# Editing a minibinder against a bacterial DUF5655 domain-containing protein

Target, a bacterial DUF5655 domain-containing protein: MVQKWIAELKKKTGRSLEEWIALVKKEGPKGYLTVAVRCVEEQYSGPKAKLRPVFDALLKLGKSLGDDVKACPCKTILPLYRNCVFAQIKPATNTRVDLGFALTPYKGKLPKRLINTGGLAKKDRVTHRIEISSVEQIDDEVKKWLKTAYDPDQ

Starting minibinder: MSDEEYKKILVEKIKKLKESVKNKESLDSLREQAKEVKETLKKIKTSKSKSDSELFIPQVNAYFDNPDEYKGQEKDVYEILSAFEQLVKND

Co-folded model of the target and the binder:
Amino acid sequence: MVQKWIAELKKKTGRSLEEWIALVKKEGPKGYLTVAVRCVEEQYSGPKAKLRPVFDALLKLGKSLGDDVKACPCKTILPLYRNCVFAQIKPATNTRVDLGFALTPYKGKLPKRLINTGGLAKKDRVTHRIEISSVEQIDDEVKKWLKTAYDPDQ
Amino acid sequence: MSDEEYKKILVEKIKKLKESVKNKESLDSLREQAKEVKETLKKIKTSKSKSDSELFIPQVNAYFDNPDEYKGQEKDVYEILSAFEQLVKND
């Protein structure tokens, strides 16, 4: 188990487990950010690898909202953070990326494309999502809702 | 209060937050403690690793803001906080 995992880690990242541990000890938070980049590679591996172009486009779009946007890779999701998490990129199925939004302060009408996640009841910052299966589905409506989630002072 | 005094306070707050994660305290408690850690870090003026330390706050809050992701990954959050603690202690 451990030996197989070590070999697979080196193959995927070009570094062994021991090299990752040493980097974390040497660099502290910079070393952890390197490990977090590995989390993104694993999220978009195997049958989800074909979703990587959708992820890349959404990340680029999210970061373009402002120079204060931080990408915070977790094990299965990539939250976008400003003062709180305002958006989330998740490879939800083998064919679909879910773009989540924190829209609690928005008071206007929400289109059916924005699916309520039930997040408010769970104290989740993400309250709605748009389902995206291809780069072509990243349209002006997606850009509008990312901006709408980004703009509130948190 | 000196930077060294704030660093000692910061280490103690990180240790408390680590124990709160280990003990599975409420998200409200975890979020409030993370806010206190952030505020204490802001008071340190001359840390050479302050910008690196500030990267930990968004990463930890990303988990607390996404409870479905945080649930079952408490050990990972504990390890993030341990790295943060070590950076502050070695600074």

The structures and binding effects described here, however plausible, are computed rather than measured.

## Binder helix 3 and the C-terminal end

The first design changes binder Gln59 to Phe and Leu87 to Val. Gln59, in helix 3, rests against target Cys72 and hydrogen-bonds to the Pro73 backbone, while Leu87, in helix 4, has no lasting contact. The pair is predicted to destabilize the complex severely, so the starting design remains the incumbent, the best so far. No reliable binding pose emerges. Phenylalanine's bulk and lack of a hydrogen-bond donor may be responsible, but the edits cannot be separated.

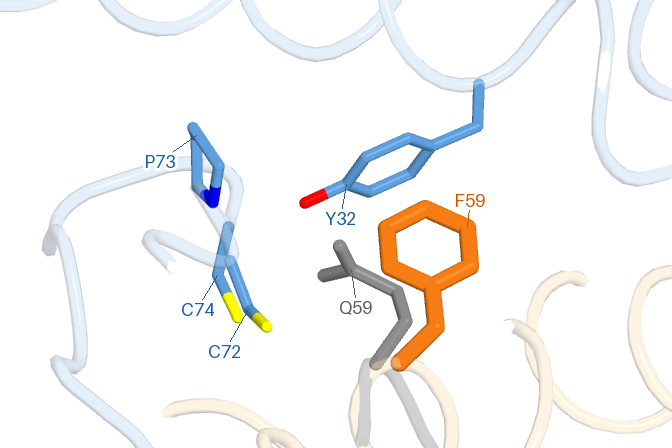
Gln59 to Phe, with the old side chain gray, the new one orange, and target Tyr32, Cys72, Pro73 and Cys74 blue. Here and below, any dashes link polar atoms that lie close in one sampled model; a bond that most other predictions lack is treated as absent in the text.

## Acidic residues in binder helix 2 and the loop

Binder Asp28 to Leu replaces a helix 2 residue that forms a salt bridge with target Lys123. Predicted binding is essentially unchanged, and the edit is not kept. Leucine finds no steady partner, suggesting that the salt bridge is dispensable.

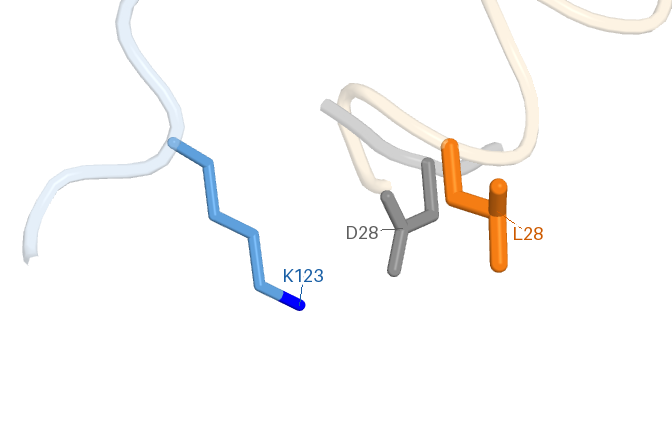
Asp28 to Leu, beside target Lys123.

Binder Glu69 to Gln alters a loop residue that lies against target Cys74, Thr76 and Ile77, hydrogen-bonding to the Lys75 and Thr76 backbone and the Thr76 side chain. The design comes out far behind in the prediction and cannot be placed confidently. Since glutamine is nearly the same size, the target loop probably needs the carboxylate, whose charged oxygens both accept hydrogen bonds.

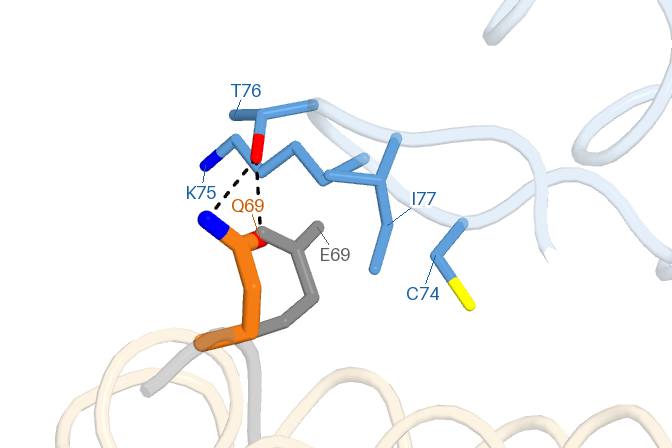
Glu69 to Gln, at the target loop from Cys74 to Ile77.

Binder Asp28 to Asn turns the partner of target Lys123 into a neutral amide. Predicted binding is greatly reduced, and no dependable pose remains. The contacts do not explain this, since leucine removes the same charge without penalty.

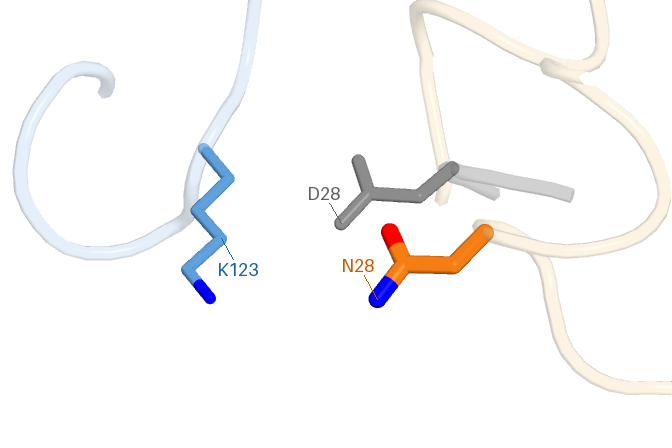
Asp28 to Asn, near target Lys123.

Binder Glu69 to Phe puts an aromatic ring where the carboxylate bonds to target Lys75 and Thr76. This design underperforms badly in silico, leaving its placement uncertain. As with glutamine, the likely cause is a disrupted polar network, which hydrophobic bulk cannot replace.

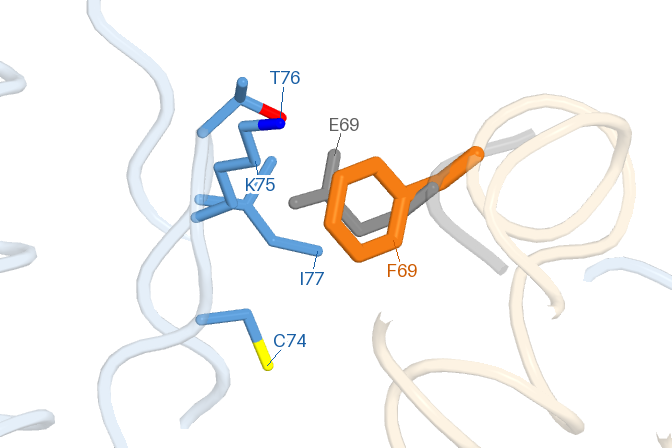
Glu69 to Phe, with target Cys74, Lys75, Thr76 and Ile77.

## Around target Lys70, Tyr81 and Asn83

The next design combines binder Phe56 to Tyr with Asn61 to Gln, both in helix 3. Phe56 has no stable contact, whereas Asn61 touches and hydrogen-bonds to target Tyr81. The edits are predicted to impair binding, and no pose is well defined. Either the added hydroxyl or the longer amide could be the cause.

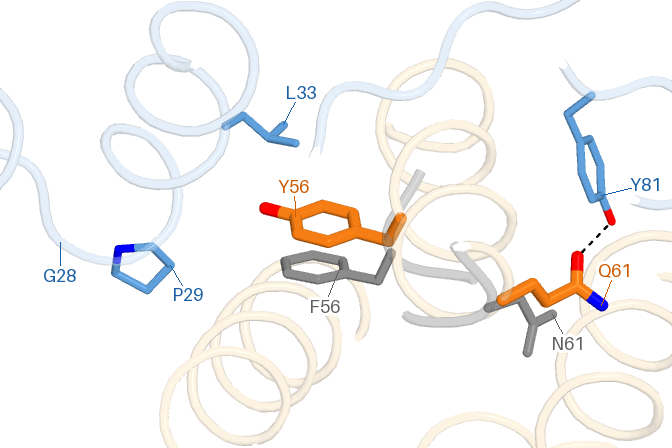
Phe56 to Tyr and Asn61 to Gln, with target Gly28, Pro29, Leu33 and Tyr81.

Binder Pro58 to Ala changes a helix 3 residue seated against target Lys70 and Tyr81. The edit is predicted to stabilize the complex greatly, and this design becomes the incumbent. Ala58 still meets Lys70, but the binder shifts. Its Lys38 now bonds to the target Asn83 backbone, its Leu55 reaches target Lys70, and its Ala62 meets target Tyr81. Binder Asp28 and Arg31 release target Lys123, and Asn61 loses its earlier hydrogen bond to Tyr81. Alanine supplies the backbone NH that proline lacks, so a more regular helix may allow the new seating.

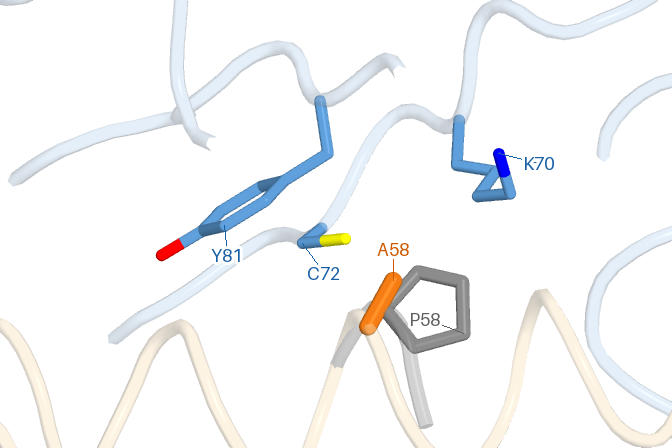
Pro58 to Ala, with target Lys70, Cys72 and Tyr81.

With Ala58 carried forward, binder Lys38 to Ile replaces a helix 2 residue that hydrogen-bonds to both the backbone and side chain of target Asn83. Predicted binding is sharply reduced. Isoleucine only grazes target Tyr81, binder Ala62 and Asp65 lose contacts with that residue, and the earlier links to target Lys123 return. Lysine's long, amine-tipped side chain appears to hold the incumbent's pose.

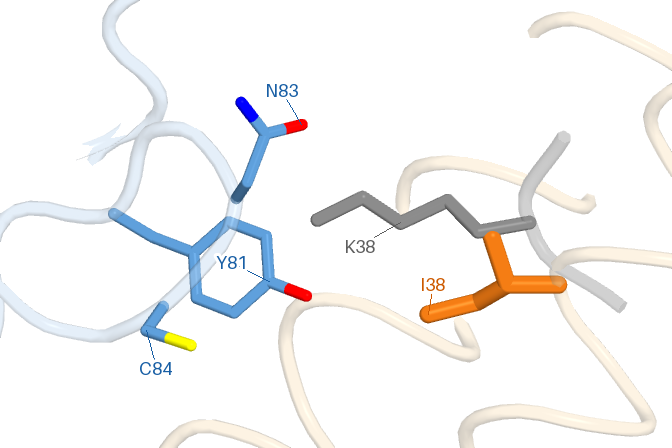
Lys38 to Ile, near target Tyr81, Asn83 and Cys84.

Binder Ala62 to Glu adds length and charge where alanine contacts target Tyr81 through packing and a backbone hydrogen bond. In the prediction, the design falls far behind. The binder moves, bringing Glu62 to target Cys74 and Lys75. Binder Ser51 and Asp52 gain polar contacts, but Lys38 and Leu55 lose their partners. Glutamate probably does not fit the space that alanine occupies.

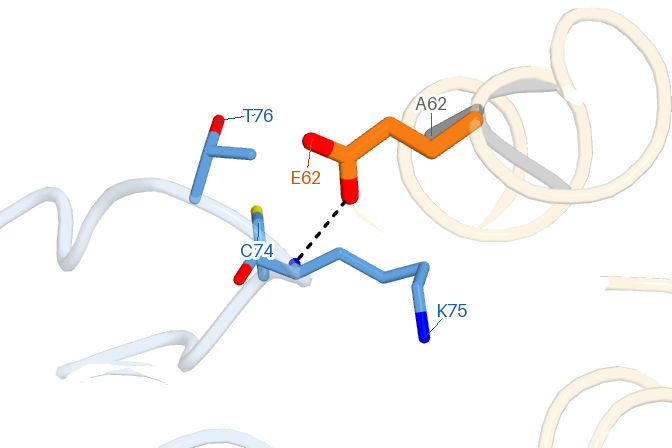
Ala62 to Glu, with the old binder laid onto the new pose beside target Cys74, Lys75 and Thr76.

Binder Lys38 to Gln and Glu69 to Met together replace the residues bonded to target Asn83 and to the loop around target Thr76. The combination is predicted to destabilize the complex strongly and yields no trustworthy pose. Methionine cannot reproduce the carboxylate's bonds, consistent with the other Glu69 edits, though Gln38 may also contribute.

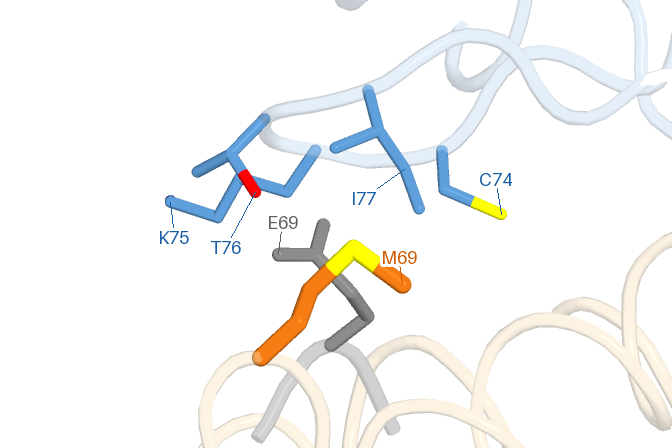
Glu69 to Met, along target Cys74 to Ile77.

Another design pairs binder Leu55 to Ile with Asp65 to His in helix 3. Leu55 leans on target Lys70, and Asp65 hydrogen-bonds to target Tyr81. It underperforms by a wide margin in silico. Neither new residue holds a contact in the shifted pose, and binder Ala58 also leaves Lys70. Branching near the backbone at position 55, or losing the compact acceptor at 65, could unseat the helix.

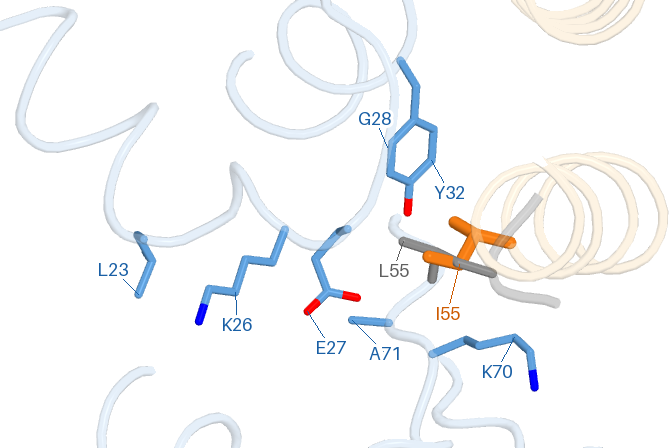
Leu55 to Ile, with target residues including Tyr32, Lys70 and Ala71.

Binder Ala58 to Leu and Asp65 to Leu place larger hydrophobic groups at the contacts with target Lys70 and Tyr81, respectively. Predicted binding is much reduced. Leu58 touches both residues and binder Phe56 reaches target Pro29, but Leu65 has no steady partner and binder Lys38 separates from target Asn83. The added packing apparently cannot repay the lost hydrogen bonds, although neither edit is isolated.

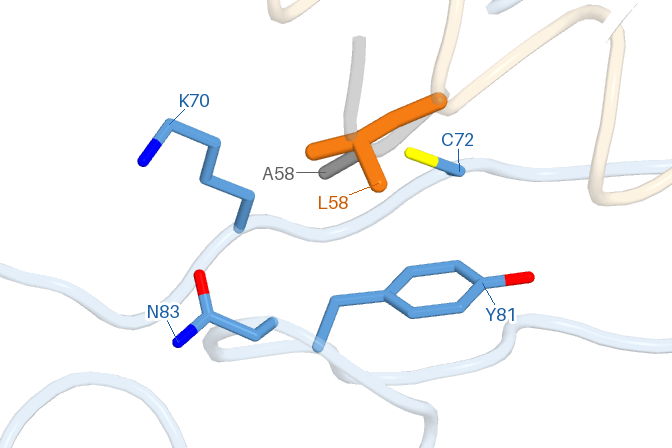
Ala58 to Leu, among target Lys70, Cys72, Tyr81 and Asn83.

Binder Lys38 to Gln, now alone, gives target Asn83 a shorter, neutral neighbour in place of lysine. The edit is predicted to impair binding severely. Glutamine scarcely reaches Asn83, and binder Ala62 slides from target Tyr81 to Pro79. Together with the isoleucine result, this suggests a need for lysine's reach or charge, beyond polarity alone.

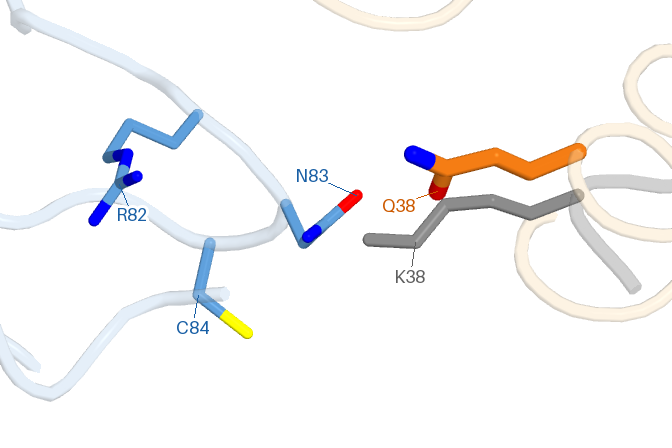
Lys38 to Gln, beside target Arg82, Asn83 and Cys84.

Binder Ala62 to Phe introduces a ring where a methyl group meets target Tyr81. The prediction puts this design far behind, without a settled pose. Aromatic rings can stack, but the results for both phenylalanine and glutamate point to a lack of room.

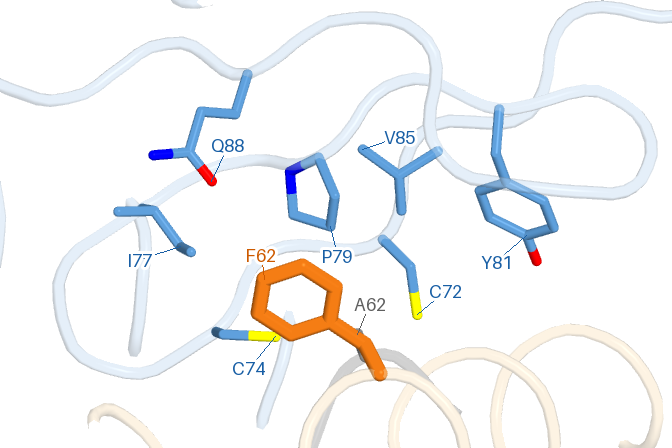
Ala62 to Phe, with target residues including Cys72, Pro79 and Tyr81.

## Around target Tyr32 and Cys72

Binder Gln59 to Asn and Tyr63 to Val shorten two helix 3 side chains. Gln59 lies against target Tyr32 and Cys72 and bonds to the Pro73 backbone, while Tyr63 covers target Cys74. Predicted binding drops steeply, and no convincing pose forms. Losing the aromatic cover is a plausible cause, but this design cannot distinguish the edits.

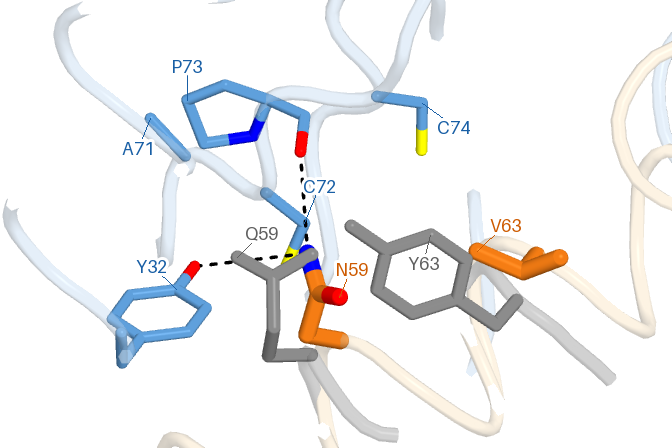
Gln59 to Asn and Tyr63 to Val, with target Tyr32, Cys72, Pro73 and Cys74.

Binder Gln59 to Asn is next paired with Asn61 to Met. Gln59 contacts target Tyr32, Cys72 and Pro73, and the Asn61 backbone hydrogen-bonds to target Tyr81. This design outperforms the incumbent in silico and replaces it, so both edits join Ala58. Asn59 keeps glutamine's contacts and adds a hydrogen bond to Tyr32, while Met61 only brushes Tyr81. Binder Phe56 gains contact with target Gly28 and Pro29, and binder Glu79 with target Val35. The shorter amide may draw these surfaces together, though Met61 could share the credit. The result also casts suspicion on Val63 in the preceding design.

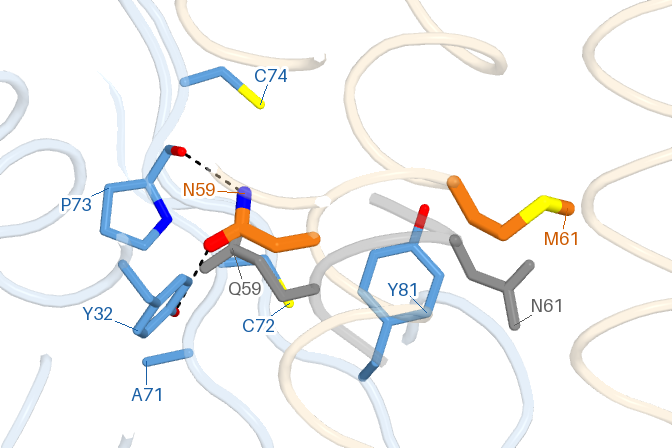
Gln59 to Asn and Asn61 to Met, with target Tyr32, Cys72, Pro73 and Tyr81.

In helix 4, binder Ile80 to Val accompanies Leu87 to Tyr. Ile80 spans target Tyr32 and Val35, and Leu87 rests on target Pro29. The pair is predicted to destabilize the complex substantially. Val80 retains only Val35, while Tyr87 stays on Pro29. Binder Phe56 leaves target Gly28, and binder Asp52 approaches the like-charged target Glu27. Thinner packing and repulsion may explain the loss, which cannot be assigned to one edit.

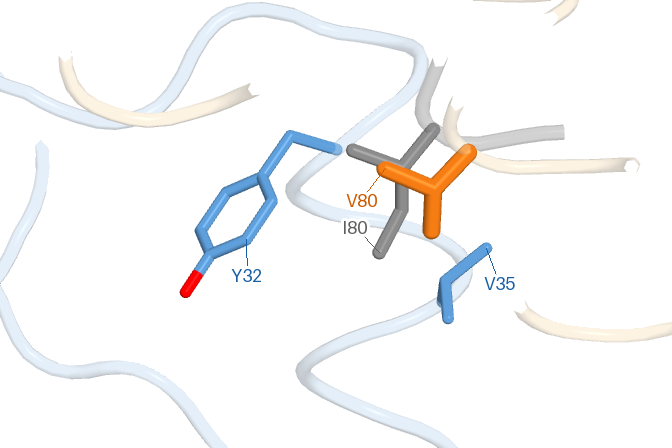
Ile80 to Val, facing target Tyr32 and Val35.

Binder Glu54 to Asp and Leu55 to Met alter neighbours in helix 3. Glu54 only skims target Lys70, whereas Leu55 sits against target Tyr32 and Lys70. The design comes out behind in the prediction. Asp54 remains marginal, Met55 keeps only Lys70, and binder Glu79 and Leu87 lose target Val35 and Pro29. Leucine's branched shape may fill this space better, although the shorter acid could also matter.

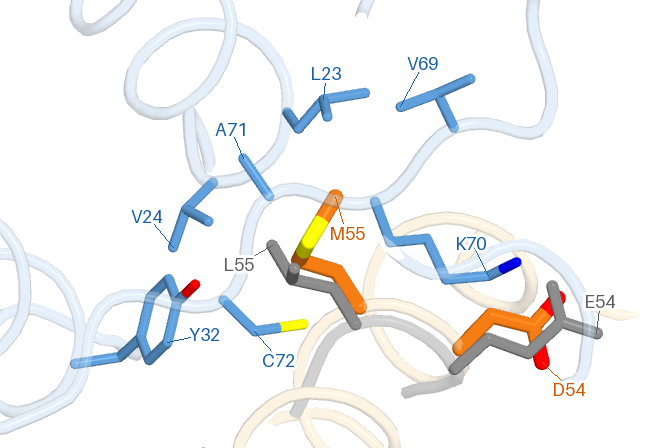
Glu54 to Asp and Leu55 to Met, with target residues including Tyr32, Lys70 and Cys72.

## The interface as a whole

The best design overall carries Pro58 to Ala, Gln59 to Asn and Asn61 to Met. It comes out far ahead of the start in the prediction, with a confidently modelled interface.

Its sequence: MSDEEYKKILVEKIKKLKESVKNKESLDSLREQAKEVKETLKKIKTSKSKSDSELFIANVMAYFDNPDEYKGQEKDVYEILSAFEQLVKND

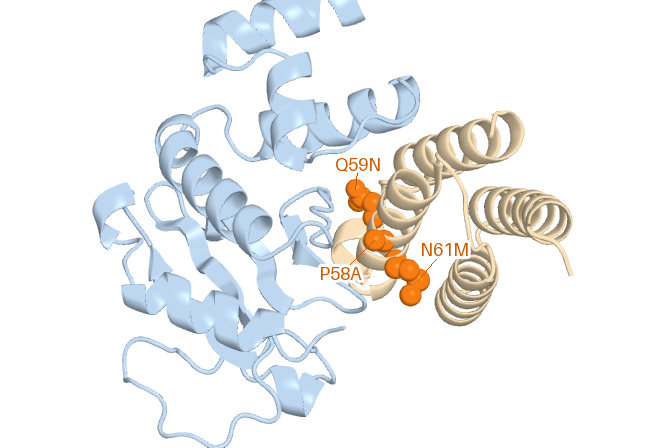
The final complex, with the target pale blue, the binder pale orange and the edited side chains as orange spheres.

The predictions favor a binder whose helix 3 sits close to the target, with alanine at 58 against target Lys70 and at 62 against target Tyr81. Two charged binder residues appear to anchor it: Lys38 at target Asn83, and Glu69 in the target loop from Cys74 to Ile77. Binder Asn59, favored alongside Met61, offers a short amide to target Tyr32 and the Pro73 backbone.

Paired edits give less direct support for keeping binder Asp65 as a hydrogen-bond partner of target Tyr81, and Tyr63 as an aromatic cover for target Cys74. They likewise favor branched hydrophobic residues, binder Leu55, Ile80 and Leu87, over the target patch formed by Pro29, Tyr32 and Val35.

The predictions argue against proline at 58, large side chains at 62, and neutral replacements at 38 or 69, even polar ones. The salt bridge to target Lys123 appears optional, although asparagine at binder position 28 is disfavored in the starting design.